# Binder design against the VapC45 PIN-like domain protein

The target was a bacterial VapC45 PIN-like domain-containing protein, and the sequence used may represent just one of its domains.

Target sequence: MLIDTSRFPLVYLREPEAQAPADAGNGNDASAEAQIEFLLDQGRHFVLLTDHLPGDHPEESHEERKQRALFFKRNRERMRQLCRGMVVITGDRAVPAALRLAVQGMGKALGIRVAFVQGEDEAQVCSWELLGQA

Starting binder, a 71-residue minibinder: SIRGVLQDALYIAAEDLPDEDFDRLADLFERALDRYGPPEELGELIAEYADDGRRLFEAMEELLERLERRR

The two are predicted to dock like this:
């Protein structure tokens, strides 16, 4: 997963599939956790945006998932202070109720608001509204 | 995928469990998803018990027992 900060404070979570611009100004080759820590270290408000749900990597081990969960829990306070929300761009896909509720539960556990929107235009409007809620 | 997101959400909600209970929950959850697929009720439990890993674990055990009785 690549953290794209080129449009900060709108921070896109991108899949490293066919596109991997290593030095597009959005960071480095560090792990996703290191990239998030760098983002948190800037001390500025931001919003996370994704058009693909996390966890689409079936090769991830149980231990890797556990370590990621522990990373987010250790950083819960900073996330709550700095991350104004997460916007999931669904497009035309139907989001099963189980998935929607699980993502909302994850947000509640991390202290982050989660919004589901259909397109990029709605995502940008939503993101700026979240950023304005100081 | 639905599976991956549910696993991440579960692990975050249940991190306050002792390591032994966390590992049991994670193993049970992974095996249940392989056998039954993601039940709709799972998201509801995670959202309801996001702050209480022990209650989430107990609710998950009850849910899985119900699913096994339906076979």
């Amino acid at each position: 997963m690549l953290i794209d900060t080129s449009r900060f404070p709108l921070v896109y979570l991108r899949e490293p599939e066919a596109q991997a611009p290593a030095d597009a100004g959005n960071g480095n080759d560090a792990s996703a956790e290191a990239q998030i820590e760098f983002l948190l270290d800037q001390g500025r408000h931001f919003v996370l945006l994704t058009d693909h749900l996390p966890g689409d990597h079936p090769e991830e081990s149980h231990e890797e998932r556990k370590q990621r969960a522990l990373f987010f829990k250790r950083n819960r306070e900073r996330m709550r202070q700095l991350c104004r929300g997460m916007v999931v761009i669904t497009g035309d896909r139907a989001v099963p109720a189980a998935l929607r509720l699980a993502v909302q539960g994850m947000g509640k556990a991390l202290g982050i608001r989660v919004a589901f929107v259909q397109g990029e235009d709605e995502a940008q409007v939503c993101s700026w509204e979240l950023l304005g809620q100081a | 995928s639905i599976r991956g997101v549910l696993q991440d959400a579960l692990y975050i909600a249940a991190e306050d469990l002792p390591d032994e209970d966390f590992d049991r929950l994670a193993d049970l959850f992974e095996r249940a998803l392989d056998r039954y697929g993601p039940p709709e009720e799972l998201g509801e439990l995670i959202a309801e018990y996001a702050d209480d890993g022990r209650r989430l674990f107990e609710a998950m055990e009850e849910l899985l027992e119900r699913l096994e009785r339906r076979r």

The site lay mainly on two helical stretches of the target. One carried the basic residues R65, K66, R68, K73 and R76 alongside A69 and F72. The other, from A97 to L110, was largely hydrophobic, and a loop including L53 to D56 bordered the site. Binder helix 1 touched both stretches, helix 2 reached target K66, and helix 3 lay against the hydrophobic stretch.

All structures and outcomes here were predicted by a structural model, so they are plausible but have not been checked by experiment. Each variant carried one or more swaps in the binder and was compared with the parent sequence, meaning the best design up to that point. Swaps were carried forward only where stated.

## Contacts across the three binder helices

A13G+F22H+G43K came out behind in the prediction. In the parent sequence, binder F22 rested against target K66, A13 grazed target A109, and G43 lay close to target A98, L101 and A102. The variant could not be placed reliably on the target. A long, charged lysine may have been hard to fit beside those hydrophobic residues, although either of the other swaps could have contributed.

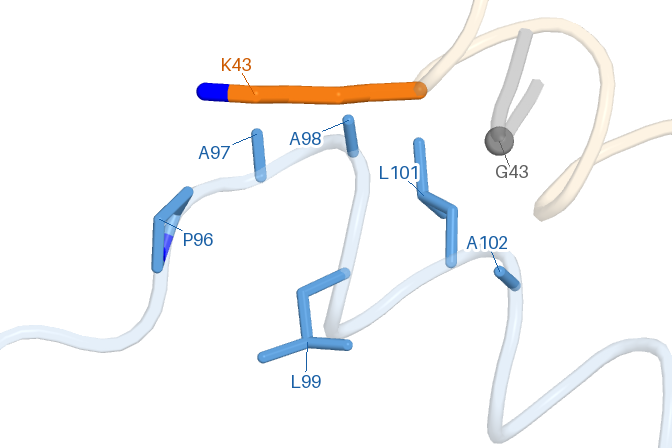
G43K near target A98, L101 and A102, with the variant laid onto the earlier design's pose, the old side chain in gray, the new one in orange and target residues in blue. Only one of the repeated predictions is pictured each time, with dashes for its possible hydrogen bonds; only those that persist from model to model count as bonds in the text.

D23K+E44Q+E48M was predicted to be tolerated. Reversing the charge at binder position 23 removed a salt bridge to target K66. On helix 3, Q44 kept the contact with target L101, and position 48 still only skimmed target K108. Gains elsewhere, including a salt bridge from binder D51 to target K73, may have offset the loss.

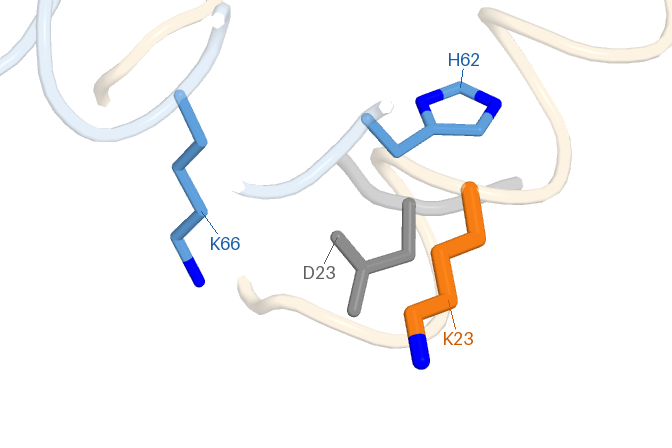
D23K with target H62 and K66.

With A9M+I12Q+E40F, the modelled interaction got weaker, and no dependable binding arrangement emerged. Binder A9 had sat against target A102, I12 against target A69, M106 and L110, and E40 against target A97 and A98. Putting a polar amide into the hydrophobic patch around I12 was a plausible cause, but the added bulk at the other positions could not be excluded.

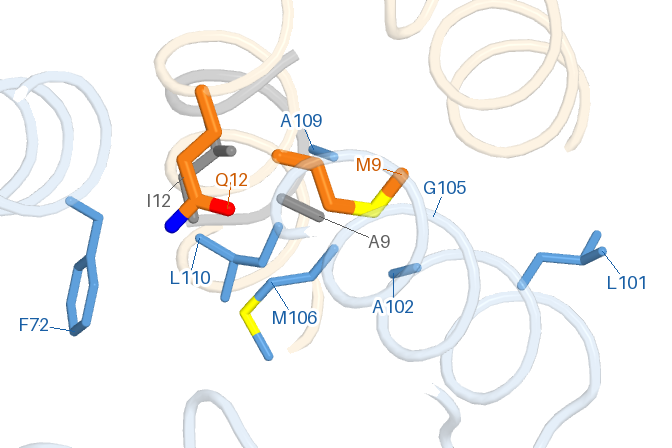
I12Q and A9M among target F72, A102, M106 and L110.

F22M+L28I+G43A left the prediction about level. Binder M22 lost the phenylalanine's contact with target K66, and position 28 stayed off the interface. A43 settled against target A98 and L101, which glycine had only brushed, while binder A9 and E44 lost their packing. There seemed to be room for a methyl group at position 43, at least in this combination.

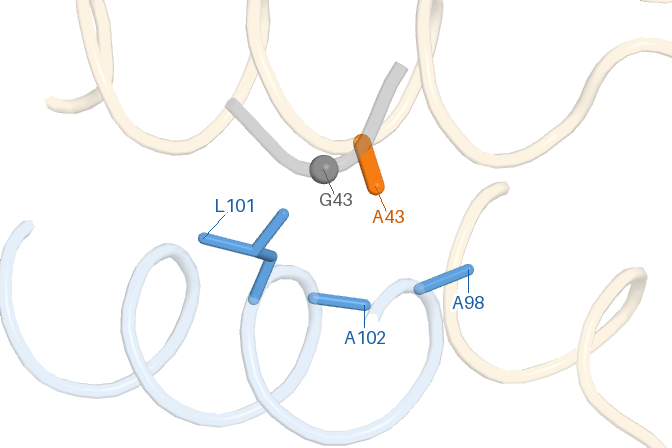
G43A facing target A98, L101 and A102.

## Along binder helix 1

S1K+I2W+D8W made no clear difference to the modelled interaction. Binder K1 largely let go of target D56, while W2 extended its packing from target P96 to L53 and L99 as well. Binder D8 had formed salt bridges with target R65 and R68, whereas W8 lay against target P54, R68 and F72. The broad aromatic surfaces may have compensated for the missing polar bonds.

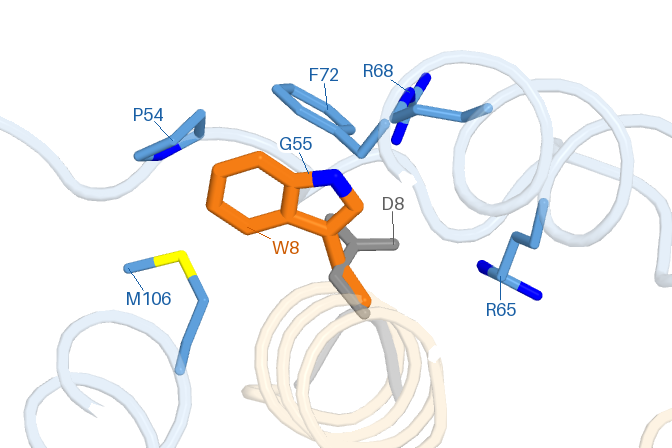
D8W with target P54, R65, R68 and F72.

The single swap G4S was predicted to be neutral. Binder position 4 hydrogen-bonded to target R65 through its backbone, which serine could do just as glycine had. Nearby contacts shifted, and binder Q7 lost its own hydrogen bond to that arginine, with no evident net cost.

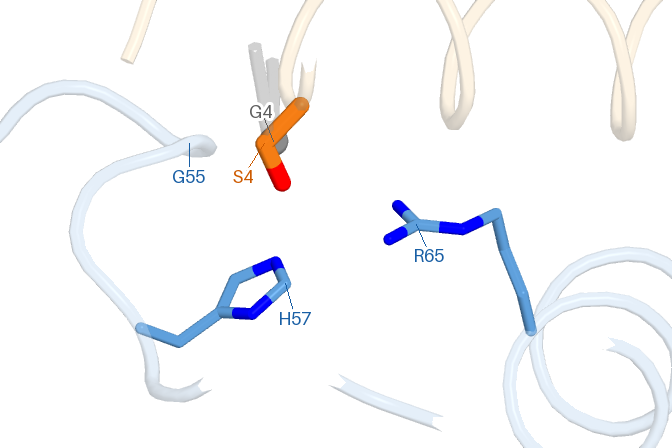
G4S beside target G55, H57 and R65.

I2T+A13V+E15M came out far ahead in the prediction, and all three swaps entered the parent sequence. Binder E15 had rested only on target K73. M15 reached target A69, F72, K73, R76 and L110 and added a backbone hydrogen bond to K73. Binder position 2 moved from target P96 to L99, and V13 made only glancing contact with target G105, M106 and A109. Flexible, nonpolar methionine suits a patch made of hydrophobic residues and the carbon stems of basic ones, so it was the likeliest contributor, though it was never tested alone.

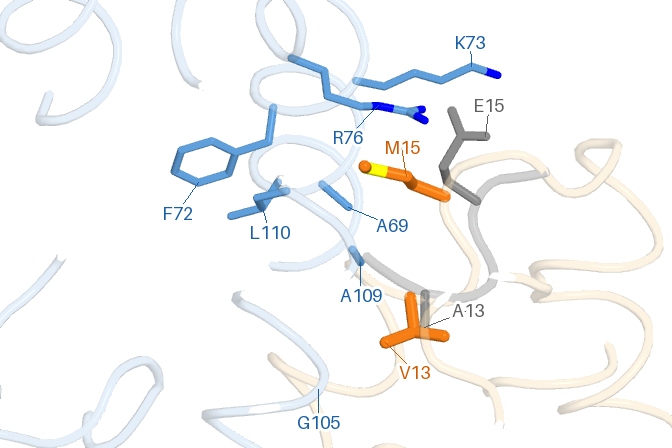
E15M and A13V with target A69, F72, K73, R76, A109 and L110.

## Binder helices 2 and 3 and their helix 1 neighbours

L28V was predicted to be tolerated in the new parent sequence. Neither leucine nor valine at this helix 2 position made lasting contact with the target, so shortening the side chain had little to disturb at the interface.

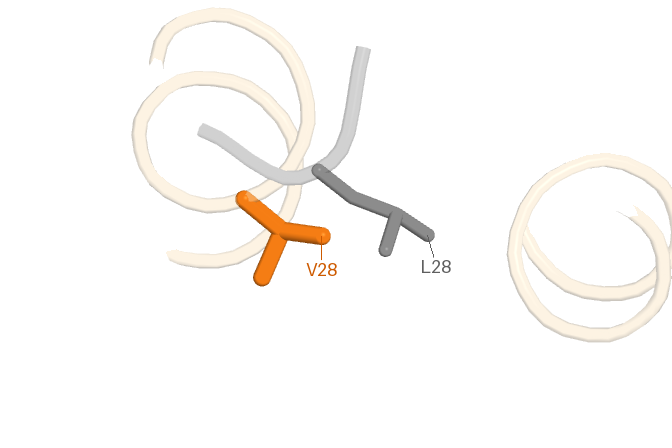
L28V, with no target residue near enough to be drawn.

G43V alone weakened the modelled interaction. Valine pressed against target A98, where glycine had made only light contact, and binder I46 lost its packing against target A102. Since alanine had been accepted in an earlier combination, this suggested a size limit: a branched side chain may have kept helix 3 from lying close to the target.

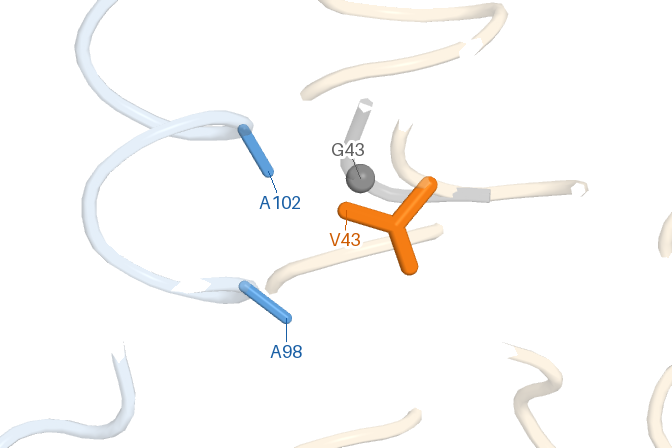
G43V next to target A98 and A102.

L6I+D8I+G43M was predicted to be severely damaging. Binder I6 kept the contact with target L99, but I8 exchanged the salt bridges to target R65 and R68 for packing against R65 and A69. M43 lay against target A98, L99 and A102, while binder I12 and M15 both came away from target F72. Crowding at position 43 would fit the valine result, and the lost charge pairing may have added to it.

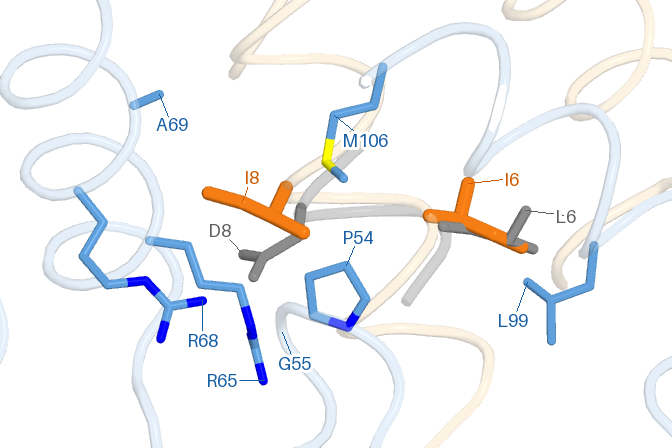
D8I and L6I with target R65, R68, A69 and L99.

## The target's basic helix and adjoining hydrophobic patch

I12K+D16N+I46K fell far behind in the prediction, and the model found no convincing way to dock it. In the parent sequence, binder I12 nestled among target A69, F72, M106 and L110, D16 paired with target R76, and I46 touched target A102. The swaps put positive charges at hydrophobic contacts and removed an acid beside a basic surface. Any of these could have been costly.

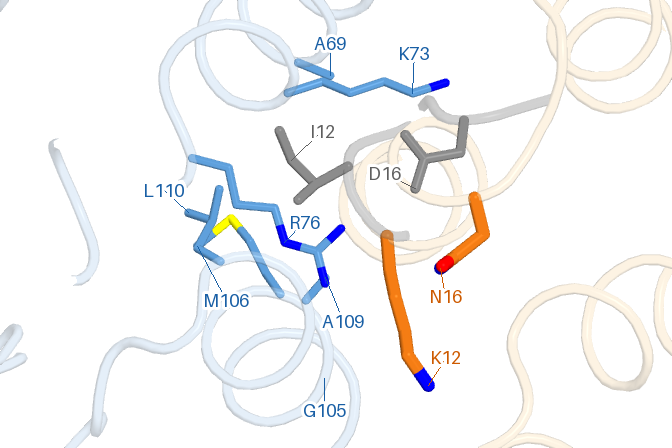
I12K and D16N with target A69, K73, R76, M106 and L110.

Tried alone, F22M left the modelled interaction about as strong as before. This time methionine preserved the contact with target K66 and also reached target L70, while binder M15 lost touch with target F72. The aromatic ring on helix 2 therefore appeared dispensable.

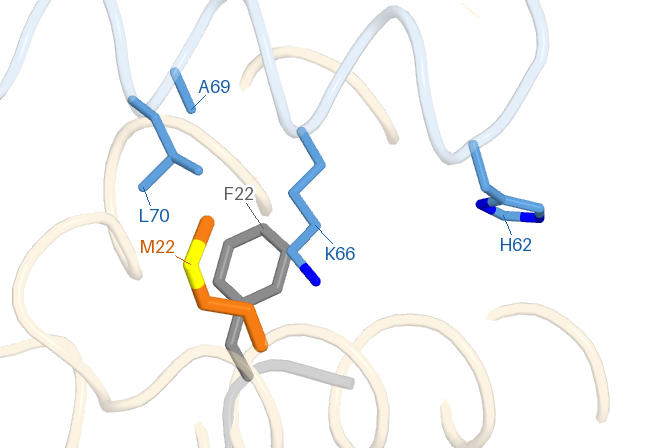
F22M near target H62, K66 and L70.

The modelled interaction got much weaker with V5L+Q7W+D16N. Binder L5 kept target L99 but traded L53 and D56 for P54 and V103, and W7 touched target H62 in addition to R65. N16 lost the salt bridge to target R76 and only brushed K73. That loss offered a simple explanation, although the larger side chains could also have disturbed the seating of helix 1.

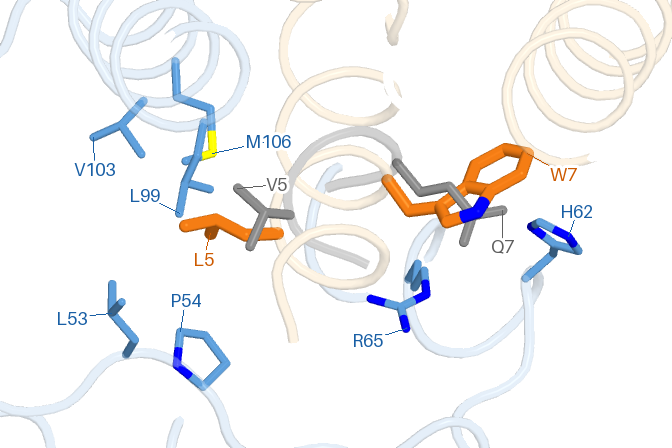
V5L and Q7W with target P54, H62, R65, L99 and V103.

M15A+A50M+D51M was predicted to do heavy damage, leaving the binder's placement uncertain. Alanine removed most of the side chain that had spanned target A69, F72, K73, R76 and L110. In the binder loop after helix 3, A50 had fitted against target G105 and K108, and D51 had formed a salt bridge with that lysine. The effects of trimming helix 1 and altering the loop could not be separated.

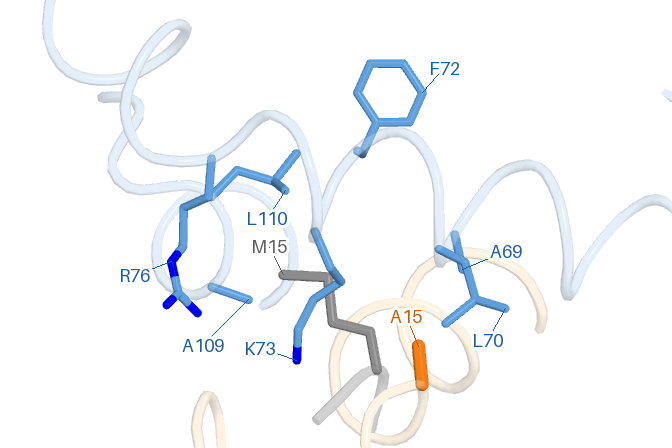
M15A among target A69, F72, K73, R76 and L110.

## Along the target's hydrophobic helix

A47L came out roughly even with the parent sequence in the prediction. Binder A47 had touched target L101, whereas the longer leucine reached target Q104 and G105. Other contacts were both gained and lost. This part of helix 3 apparently had more room than position 43.

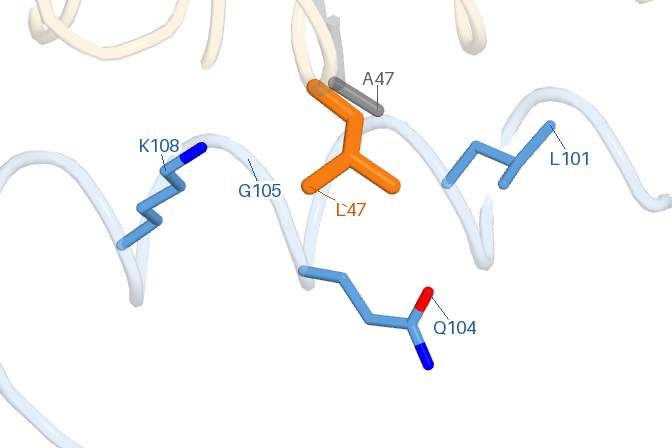
A47L with target L101, Q104, G105 and K108.

P39A was predicted to be advantageous and was carried into the parent sequence. The proline, in the loop before binder helix 3, had no stable target contact, and alanine only grazed target A98, so direct contact explained little. Elsewhere, binder L6 shifted from target L99 to A98 and A102, and binder E40 gained target A97. Releasing proline's backbone constraint may have let the helices settle differently.

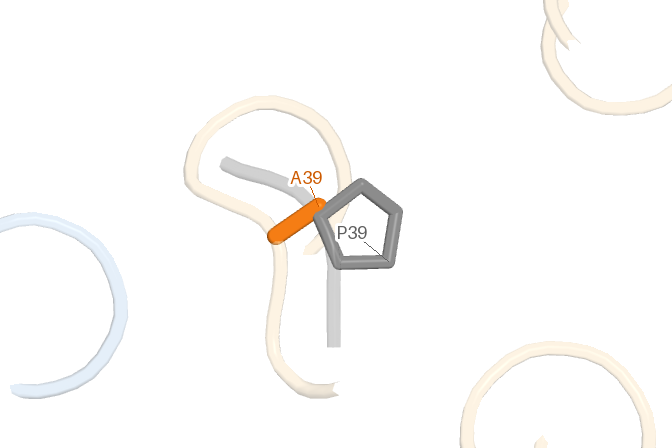
P39A, with no target residue within drawing range.

## Charged contacts and the helix 1 face

D16R+D23K+A50S made the modelled interaction far weaker. Binder D16 had formed salt bridges with target K73 and R76, whereas R16 put a positive charge next to R76. K23 lost the bonds to target H62 and K66, and S50 kept target G105 but lost K108. Because D23K had been tolerated in an earlier combination, repulsion at position 16 was the stronger suspect, though the parent sequence had changed since then.

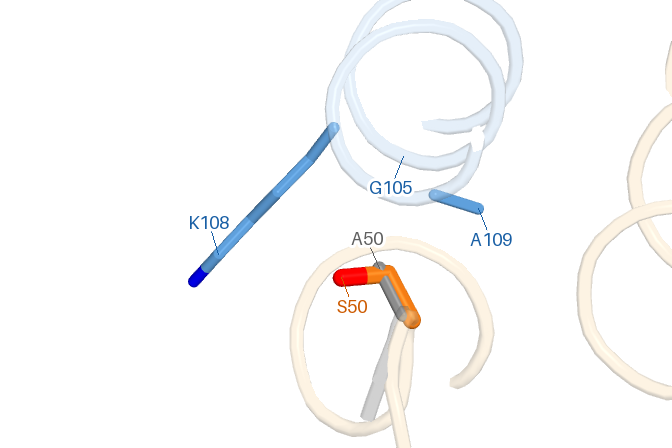
A50S beside target G105, K108 and A109.

The prediction hardly moved with D8S. Serine replaced the salt bridges to target R65 and R68 with a hydrogen bond to R68, and binder G4 lost its backbone bond to target R65. The aspartate had also been close to the negatively charged target E60, so repulsion may have cancelled part of its benefit.

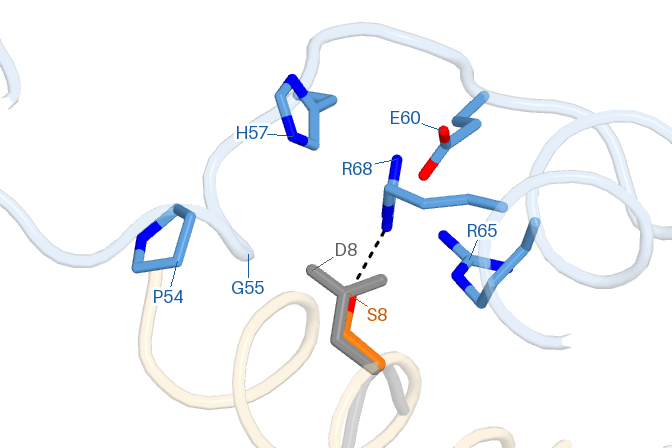
D8S with target E60, R65 and R68.

A9L+V13A+M15A came out far behind in the prediction. Binder L9 spread from target A102 onto G105 and M106, while A13 only skimmed target K73. A15 touched target L70 and K73 but lost R76 and the backbone bond to K73, and binder D16 lost its salt bridge to target R76. Shortening position 15, enlarging position 9, or both may have unseated the end of helix 1.

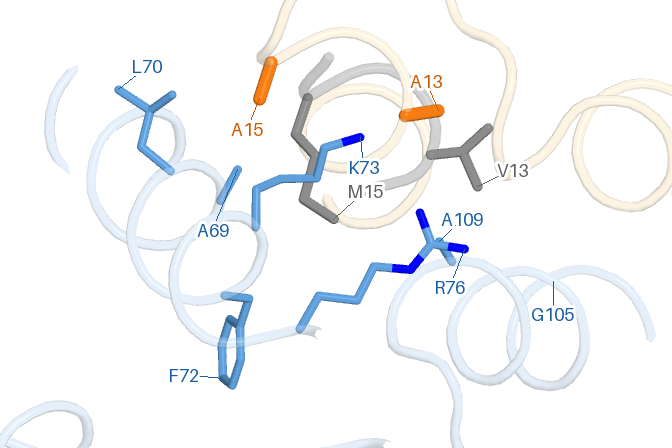
M15A and V13A with target L70, K73, R76 and A109.

## The whole interface

The best design carried I2T+A13V+E15M+P39A. It came out far ahead of the starting binder in the prediction, and its interface was modelled with confidence.

Final binder sequence: STRGVLQDALYIVAMDLPDEDFDRLADLFERALDRYGPAEELGELIAEYADDGRRLFEAMEELLERLERRR

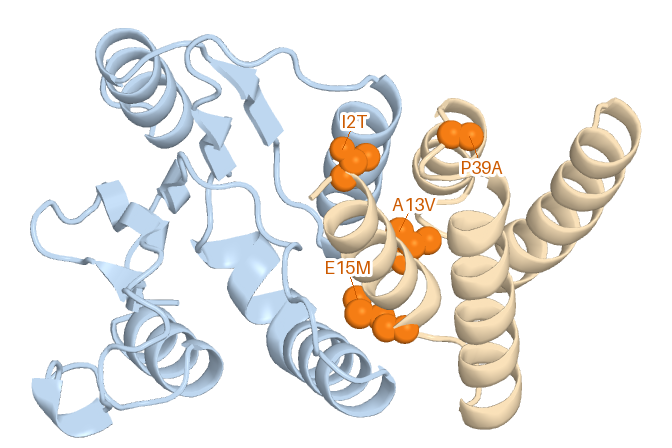
The whole final complex, with the target in pale blue, the binder in pale orange and the side chains that differ from the start as orange spheres.

The predictions favored a binder whose helix 1 carried most of the interface. Hydrophobic V5, L6 and A9 covered the target around A98, L99 and A102, and Y11 lay against target H62, R65 and K66. Nonpolar I12 filled the patch at target A69, F72, M106 and L110, while a long, flexible M15 and an acidic D16 met target K73 and R76. Every variant that replaced I12, M15 or D16 fell behind in the prediction, although each included other swaps.

Around binder helix 3, the predictions favored alanine over proline at position 39 and a very small residue at 43, with nonpolar I46 and A50 retained against the target's hydrophobic helix. Binder positions 4, 8, 22, 28 and 47 each accepted a single swap, so even the salt bridges of D8 appeared optional. The choices to avoid, on these predictions, were bulk at position 43 and, with less certainty, a polar or charged residue at 12, a short side chain at 15, and loss or reversal of the negative charge at 16.